# Side-chain changes in a minibinder against a Stage 0 sporulation protein A homolog

This site asks a binder to cover exposed leucines while accommodating the charged, mostly acidic side chains around them. The target is the Stage 0 sporulation protein A homolog from a Clostridia bacterium, possibly a single domain of it, and the binder is a 90-residue helical protein.

Target sequence: MEKARVLIVDDQEGVRQLLQETCLLLGYEAMTAKSGLEALDLVQKHNFQIALVDMKMPGLNGLSTTERLLATGKHLNIIVMSGFCDGESEISELSSHLEIAAVMKKPFDLEELKVVLEKNISK

Starting binder: MKSILELLKEAAEKFRMPRILRILEIVEETAESPEELLIEAKSAGKLLISEVEERGEEVDEELKERVERVVKEEPADEFAEVVAERRRRQ

Predicted complex (target, then binder):
Amino acid sequence: MEKARVLIVDDQEGVRQLLQETCLLLGYEAMTAKSGLEALDLVQKHNFQIALVDMKMPGLNGLSTTERLLATGKHLNIIVMSGFCDGESEISELSSHLEIAAVMKKPFDLEELKVVLEKNISK
Amino acid sequence: MKSILELLKEAAEKFRMPRILRILEIVEETAESPEELLIEAKSAGKLLISEVEERGEEVDEELKERVERVVKEEPADEFAEVVAERRRRQ
């Protein structure tokens, strides 16, 4: 596989641009979605190996988006992006009943993102 | 203050990494606070060093060492001073 494809789901344009440019730098293909609904549409049309999903979005939030992406049955490693406001109990609840690959904290350590992507792309 | 961001942009240009320069521009435009800007800019700097090392190309070693110092050491010095000041108040 020459290039793995990463889906970036976040309502903030700056975050989408930052993560897209970083994924491109690292040798991945990247597509962005500004909402969970757009993410679900893209997953029907394209194959992705990894999805980076923001926890806090207007409308369909990251938990609901993650649940629906997992329900598609597609092989997709989901990494949840958690902000400062998200408590440890919210992250624990997410991990207890959803099969997520990892949790990343905002603001990002982009070198850590590189490592997380490398770990999860080959699964 | 702005010297950290300008150093990182200079390094990105001289190491011929236009995408990292673009990342730094995005961080500058979108950071919501000075603290966020600092964290994200240094994060991009770490990535810059990682990419330079993976390329294995010869680069200005003095500039590379300056970047390494900025991304790994100076934030700890700032936090250390804040912590030390709190302890002196106690």
């Amino acid at each position: 596989m020459e290039k793995a494809r990463v889906l970036i789901v976040d309502d903030q344009e700056g975050v989408r641009q930052l993560l897209q440019e970083t994924c491109l730098l690292l040798g991945y293909e990247a597509m962005t979605a500004k909402s969970g609904l757009e993410a679900l549409d893209l997953v029907q049309k394209h194959n992705f190996q990894i999805a980076l999903v923001d926890m806090k979005m207007p409308g369909l939030n990251g938990l609901s988006t993650t649940e629906r992406l997992l329900a598609t049955g597609k092989h997709l490693n989901i990494i949840v992006m958690s902000g400062f406001c998200d408590g440890e109990s919210e992250i624990s609840e997410l991990s207890s009943h959803l099969e997520i690959a990892a949790v990343m904290k905002k603001p990002f350590d982009l070198e850590e993102l590189k490592v997380v992507l490398e770990k999860n792309i080959s699964k | 203050m702005k010297s950290i961001l300008e150093l990182l942009k200079e390094a990105a240009e001289k190491f011929r990494m236009p995408r990292i320069l673009r990342i730094l521009e995005i961080v500058e435009e979108t950071a919501e606070s000075p603290e966020e800007l600092l964290i994200e800019a240094k994060s991009a700097g770490k990535l810059l060093i990682s990419e330079v090392e993976e390329r294995g190309e010869e680069v200005d070693e003095e500039l590379k060492e300056r970047v390494e110092r900025v991304v790994k050491e100076e934030p700890a010095d700032e936090f250390a001073e804040v912590v030390a000041e709190r302890r002196r108040r106690q």

All structures and all shifts in binding are computational predictions, and none is confirmed by measurement.

Initially, binder helix 2 lies along the target helix bearing G14 to L25, while helix 3 reaches target P107 to K114. Each candidate modifies the incumbent, the best binder so far, and its changes are dropped unless stated otherwise.

## 1. K46G

Binder K46, in helix 3, forms a salt bridge with target D109. With K46G, the predicted affinity for the target falls. The variant cannot be placed reliably. Glycine removes the positive charge and tends to loosen helices, and either effect could contribute.

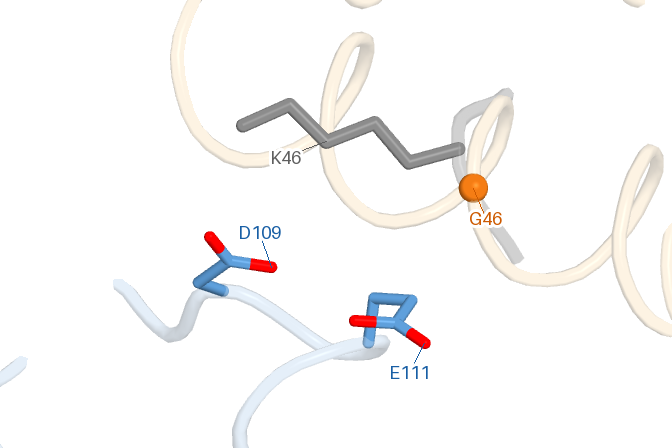
K46G is overlaid on the earlier pose near target D109 and E111, with the old side chain gray, the new residue orange and target residues blue. Throughout, dashed lines are the polar contacts of just the one model drawn; the text follows the consensus of the predictions, so the two can differ.

## 2. K46E

This change reverses the charge facing target D109. Due to K46E, the modelled interaction is undermined. No dependable pose emerges, but the losses with both glycine and glutamate suggest that this acidic patch prefers a positive partner.

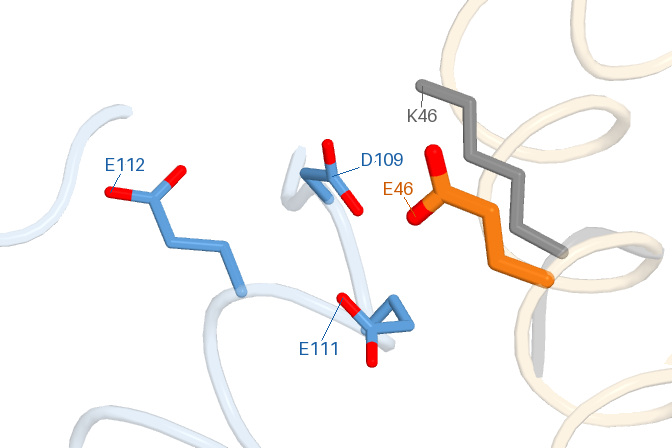
K46E is overlaid on the earlier pose beside target D109, E111 and E112.

## 3. E32M

Binder E32 sits in a loop and grazes target Q12. In silico, the E32M variant's affinity improves over the incumbent's, and the change is kept. Methionine makes no lasting target contact, so the contacts do not explain the gain.

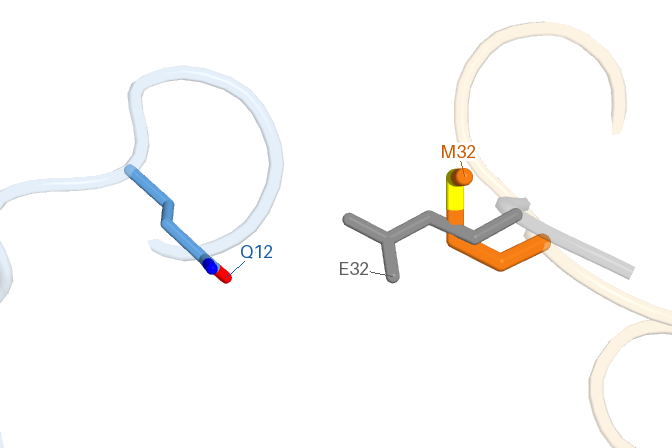
E32M is shown with target Q12.

## 4. R19F and L47W

Binder R19, in helix 2, pairs with target E21 and rests against L24 and L25. Binder L47, in helix 3, meets target L25 and L110. With R19F and L47W, predicted affinity falls sharply. The binding geometry becomes uncertain. A lost salt bridge or crowding by tryptophan could be responsible.

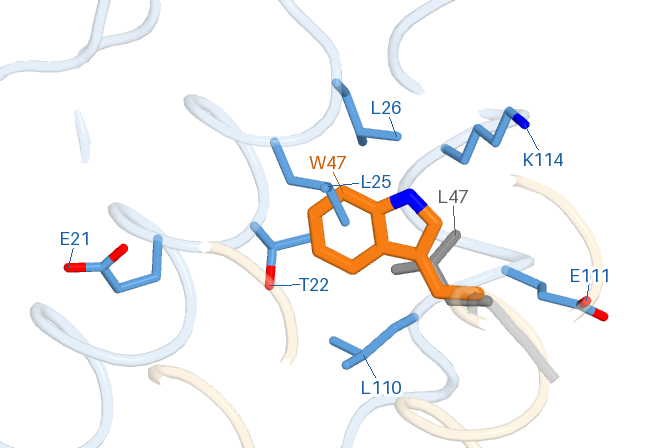
L47W is overlaid on the earlier pose among target residues including L25, L110 and K114.

## 5. I26V and E54M

Binder I26, in helix 2, contacts target Q17 and L18, while binder E54, in helix 3, forms a salt bridge with target K114. Due to I26V and E54M, the computed interaction is severely undermined. There is no trustworthy pose. The pair trims a nonpolar side chain and removes a charge, and the two effects cannot be separated.

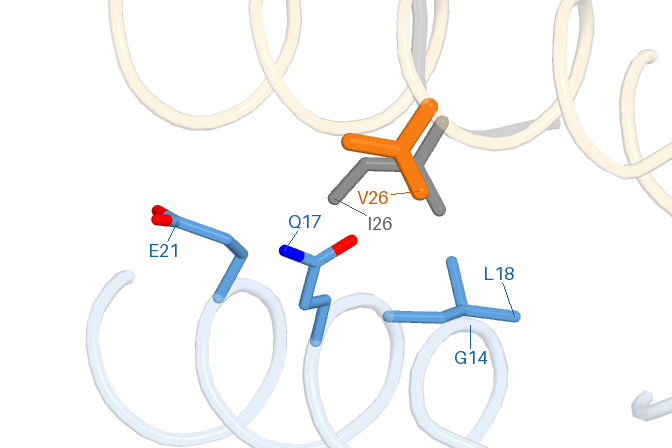
I26V is overlaid on the earlier pose near target G14, Q17, L18 and E21.

## 6. K46R and E51V

In the incumbent's helix 3, K46 only brushes target E111, while binder E51 lies against target L25 and pairs with K114. In silico, affinity improves with K46R and E51V, and both are carried forward.

Binder R46 forms salt bridges with target D109 and E111, and binder L47 gains contact with E111. Binder V51 retains only a light touch on target L25. Arginine's broad charged group plausibly suits the acidic patch, although neither change is tested alone.

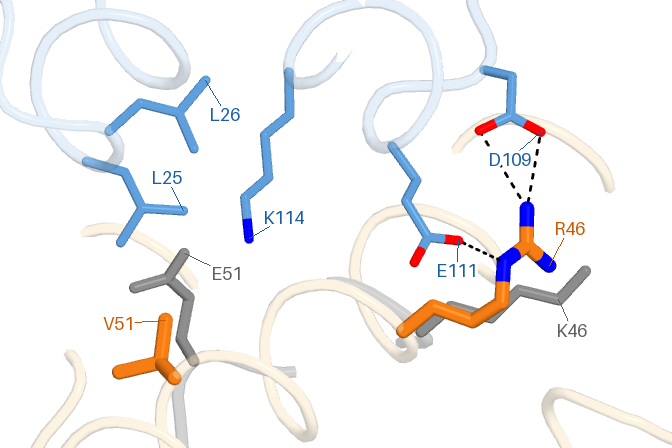
K46R and E51V are shown with target L25, L26, D109, E111 and K114.

## 7. I23V and I26L

On helix 2, binder I23 covers target E21, T22 and L25, and binder I26 meets target Q17, L18 and E21. With I23V and I26L, predicted affinity falls. The new leucine keeps the same partners, whereas the valine retains only E21. Shorter reach at position 23 is a likely cause, though leucine's different shape may also matter.

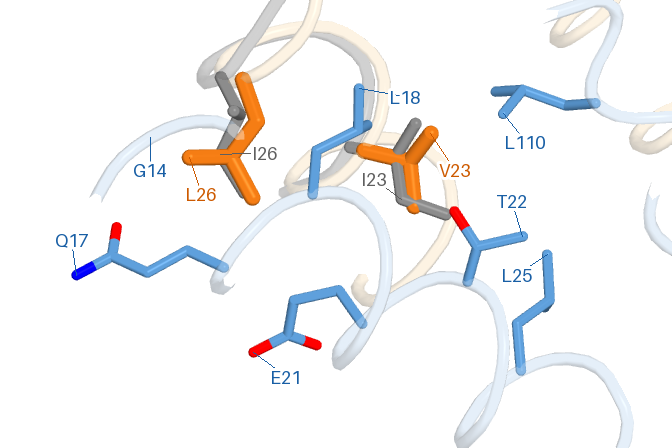
I23V and I26L are shown with target residues including Q17, L18, E21, T22 and L25.

## 8. T30I and E40R

Binder T30, in helix 2, sits against target G14. Binder E40, in helix 3, skims target L18, P107, F108 and L110. Due to T30I and E40R, the modelled interaction is reinforced, and this candidate becomes the incumbent.

The isoleucine stays on target G14, and the arginine only grazes L18. Binder S43 gains a hydrogen bond to target D109, and packing elsewhere is both gained and lost. A more nonpolar cover for glycine may help, as may a positive charge near an acidic target.

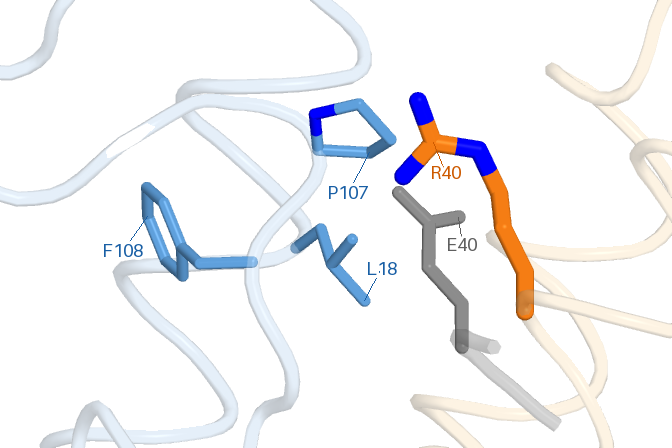
E40R is shown with target L18, P107 and F108.

## 9. R40A and S50E

Binder R40 lightly touches target L18. Binder S50, also in helix 3, contacts target E111 and hydrogen-bonds to K114. In silico, the affinity of the R40A and S50E variant declines relative to the incumbent's.

The glutamate pairs with target K114 but approaches the like-charged E111, and binder S43 loses its hydrogen bond to target D109. The alanine brushes target F108 and L110. Both changes make the binder more negative, which may suit this surface poorly.

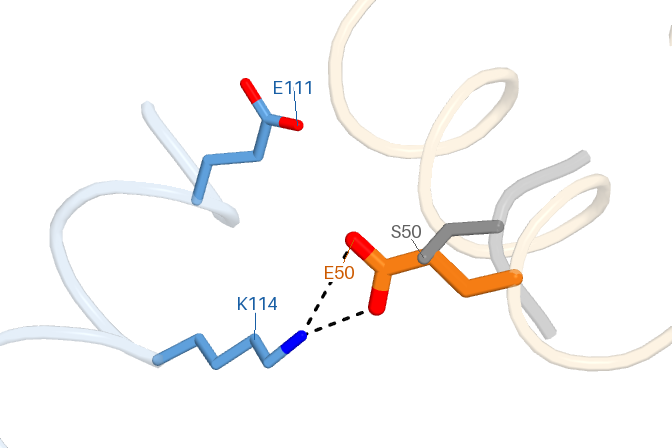
S50E is shown near target E111 and K114, with the earlier binder overlaid on the new pose.

## 10. A31I

Binder A31 lies in a loop and has no stable target contact. With A31I, predicted affinity falls steeply. Isoleucine makes no stable contact either, but binder L47 loses target K114 and binder S50 loses target E111, while other contacts form. The larger residue may disturb the binder's own packing, though the contacts do not explain so large a loss.

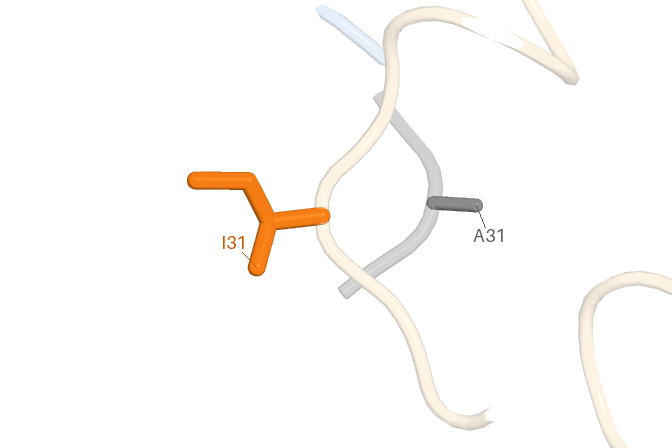
A31I is shown with the earlier binder overlaid on the new pose and no target residue close enough to draw.

## 11. R40A and F79Y

Binder R40 grazes target L18, and binder F79, in helix 5, has no persistent target contact. Due to R40A and F79Y, the computed interaction is undermined. Neither new residue engages the target steadily. Binder R46 gains a salt bridge to target E111, but binder S43 again loses its bond to target D109. The parallel with candidate 9 points tentatively to R40A.

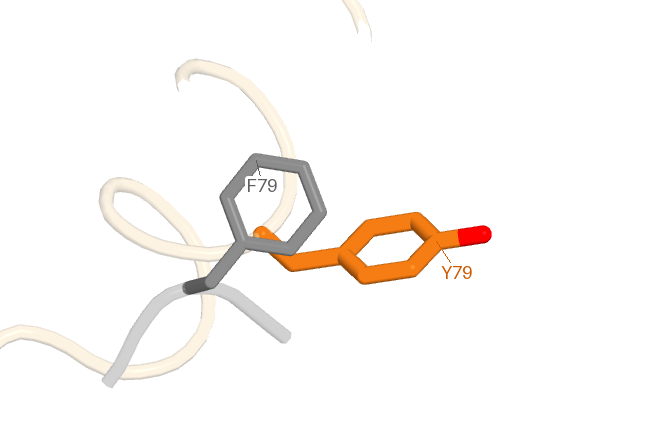
F79Y is shown with the earlier binder overlaid on the new pose and no target residue within drawing range.

## 12. K64L and F79Y

Neither binder K64, in helix 4, nor F79 holds a steady target contact. In silico, the affinity of the K64L and F79Y variant is about on par with that of the incumbent, which stays. The tyrosine now reaches target P107 without evident benefit, and the leucine remains unengaged. This tolerance adds to the suspicion that R40A causes the preceding loss.

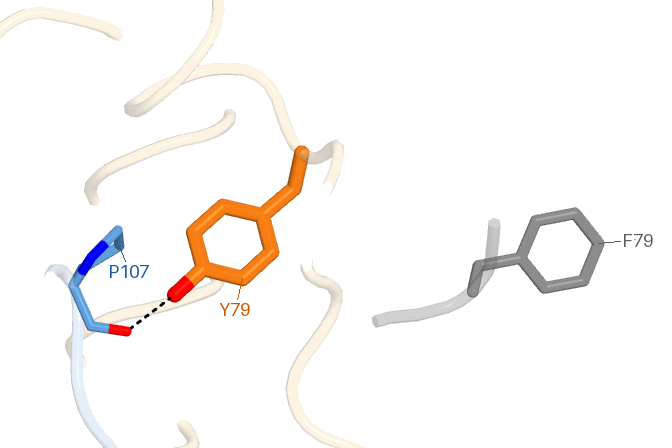
F79Y is shown beside target P107, with the earlier binder overlaid on the new pose.

## 13. R19Y and E54N

Binder R19 pairs with target E21 and covers L24 and L25. Binder E54 pairs with target K114, close to the like-charged E118. With R19Y and E54N, predicted affinity falls sharply. The complex cannot be modelled with confidence. Both changes remove salt-bridging charges, a plausible cause that also fits candidates 4 and 5.

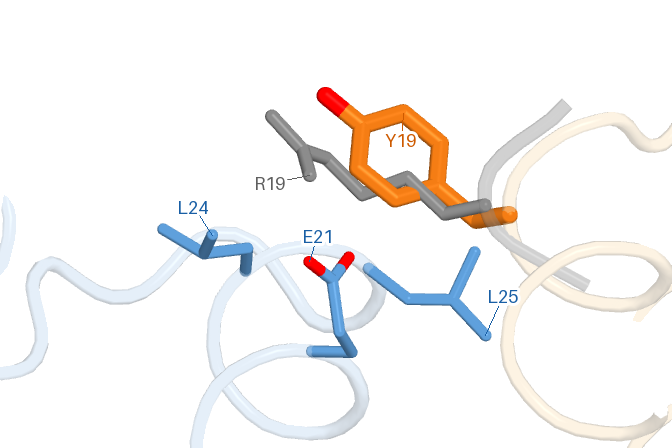
R19Y is shown with target E21, L24 and L25.

## 14. R22Y and S50N

Binder R22, in helix 2, rests on target E21, while binder S50 contacts target E111 and hydrogen-bonds to K114. Due to R22Y and S50N, the modelled interaction is greatly undermined.

The tyrosine still meets target E21, and the asparagine bonds to E111 instead of K114. Binder I23 loses target T22, and binder L47 loses target K114. Removing a positive charge beside a glutamate, redirecting the hydrogen bond, or both may account for the loss.

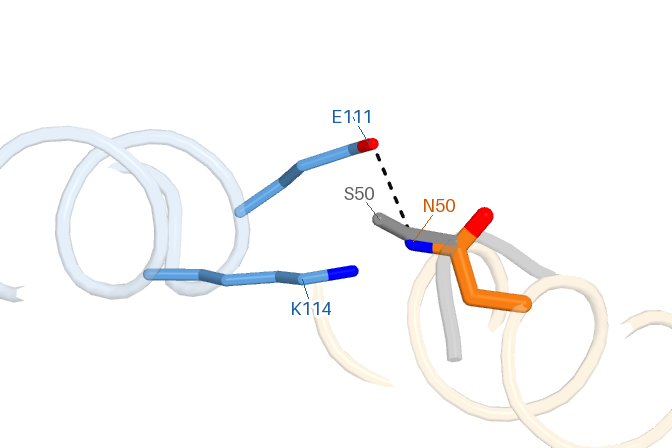
S50N is shown with target E111 and K114.

## 15. S50E

Here the binder serine beside target E111 and K114 is changed alone. In silico, the S50E variant's affinity roughly matches that of the incumbent, which is retained. The pose shifts, and a salt bridge to target K114 may offset repulsion from E111. This result implicates R40A in the decline of candidate 9.

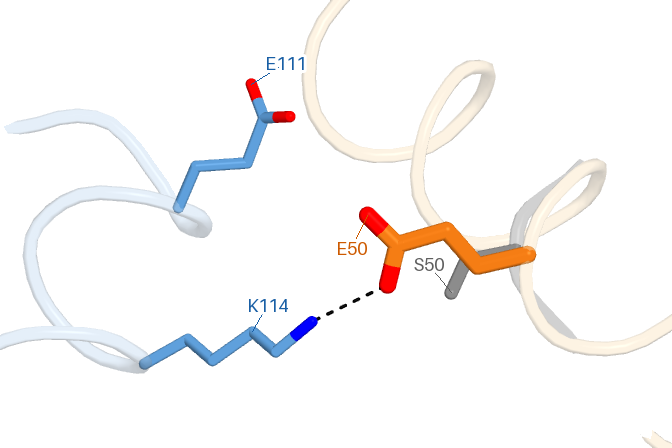
S50E is shown with target E111 and K114, the earlier binder being overlaid on the new pose.

## 16. A44Y

Binder A44, in helix 3, makes marginal contact with target L110. With A44Y, predicted affinity falls steeply. Tyrosine contacts target L18, T22, L25 and L110 and hydrogen-bonds to T22. However, the pose shifts: binder I23 trades target L18 and T22 for L25, and binder I26 loses target E21. The ring appears to win its contacts by displacing helix 2.

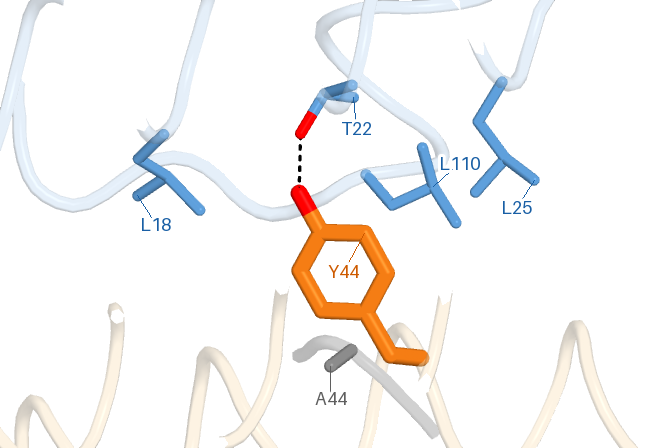
A44Y is shown with target L18, T22, L25 and L110.

## The resulting design and the target's preferences

Candidate 8 is the best overall, carrying T30I, E32M, E40R, K46R and E51V. Its predicted binding is far better than that of the starting design, and its interface is modelled with confidence.

Final binder: MKSILELLKEAAEKFRMPRILRILEIVEEIAMSPEELLIRAKSAGRLLISVVEERGEEVDEELKERVERVVKEEPADEFAEVVAERRRRQ

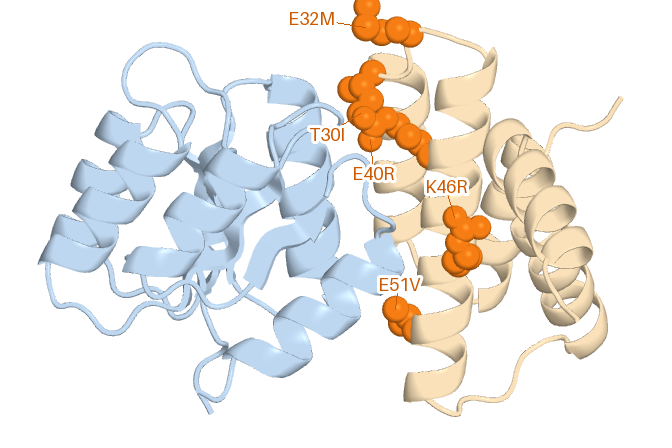
The final complex shows the target in pale blue and the binder in pale orange, with side chains that differ from the start as orange spheres.

The predictions favor an aliphatic center, with binder I20, I23, I26, I30 and L47 covering target G14, L18, T22, L25 and L110. Around it they favor complementary charges: binder R19 and R22 beside target E21, binder R46 at target D109, and binder E54 at target K114. Binder S43 and S50 supply hydrogen bonds from small polar side chains. Binder M32 and probably R40 are also favored, despite little direct contact. Several of these preferences rest on paired changes and remain inferences.

The predictions disfavor glycine or glutamate at binder position 46 and bulky replacements for A31 or A44. Less directly, they argue against shortening binder I23, enlarging L47 or neutralizing the charged residues at the rim. Added contacts appear to be no advantage when they displace the existing packing.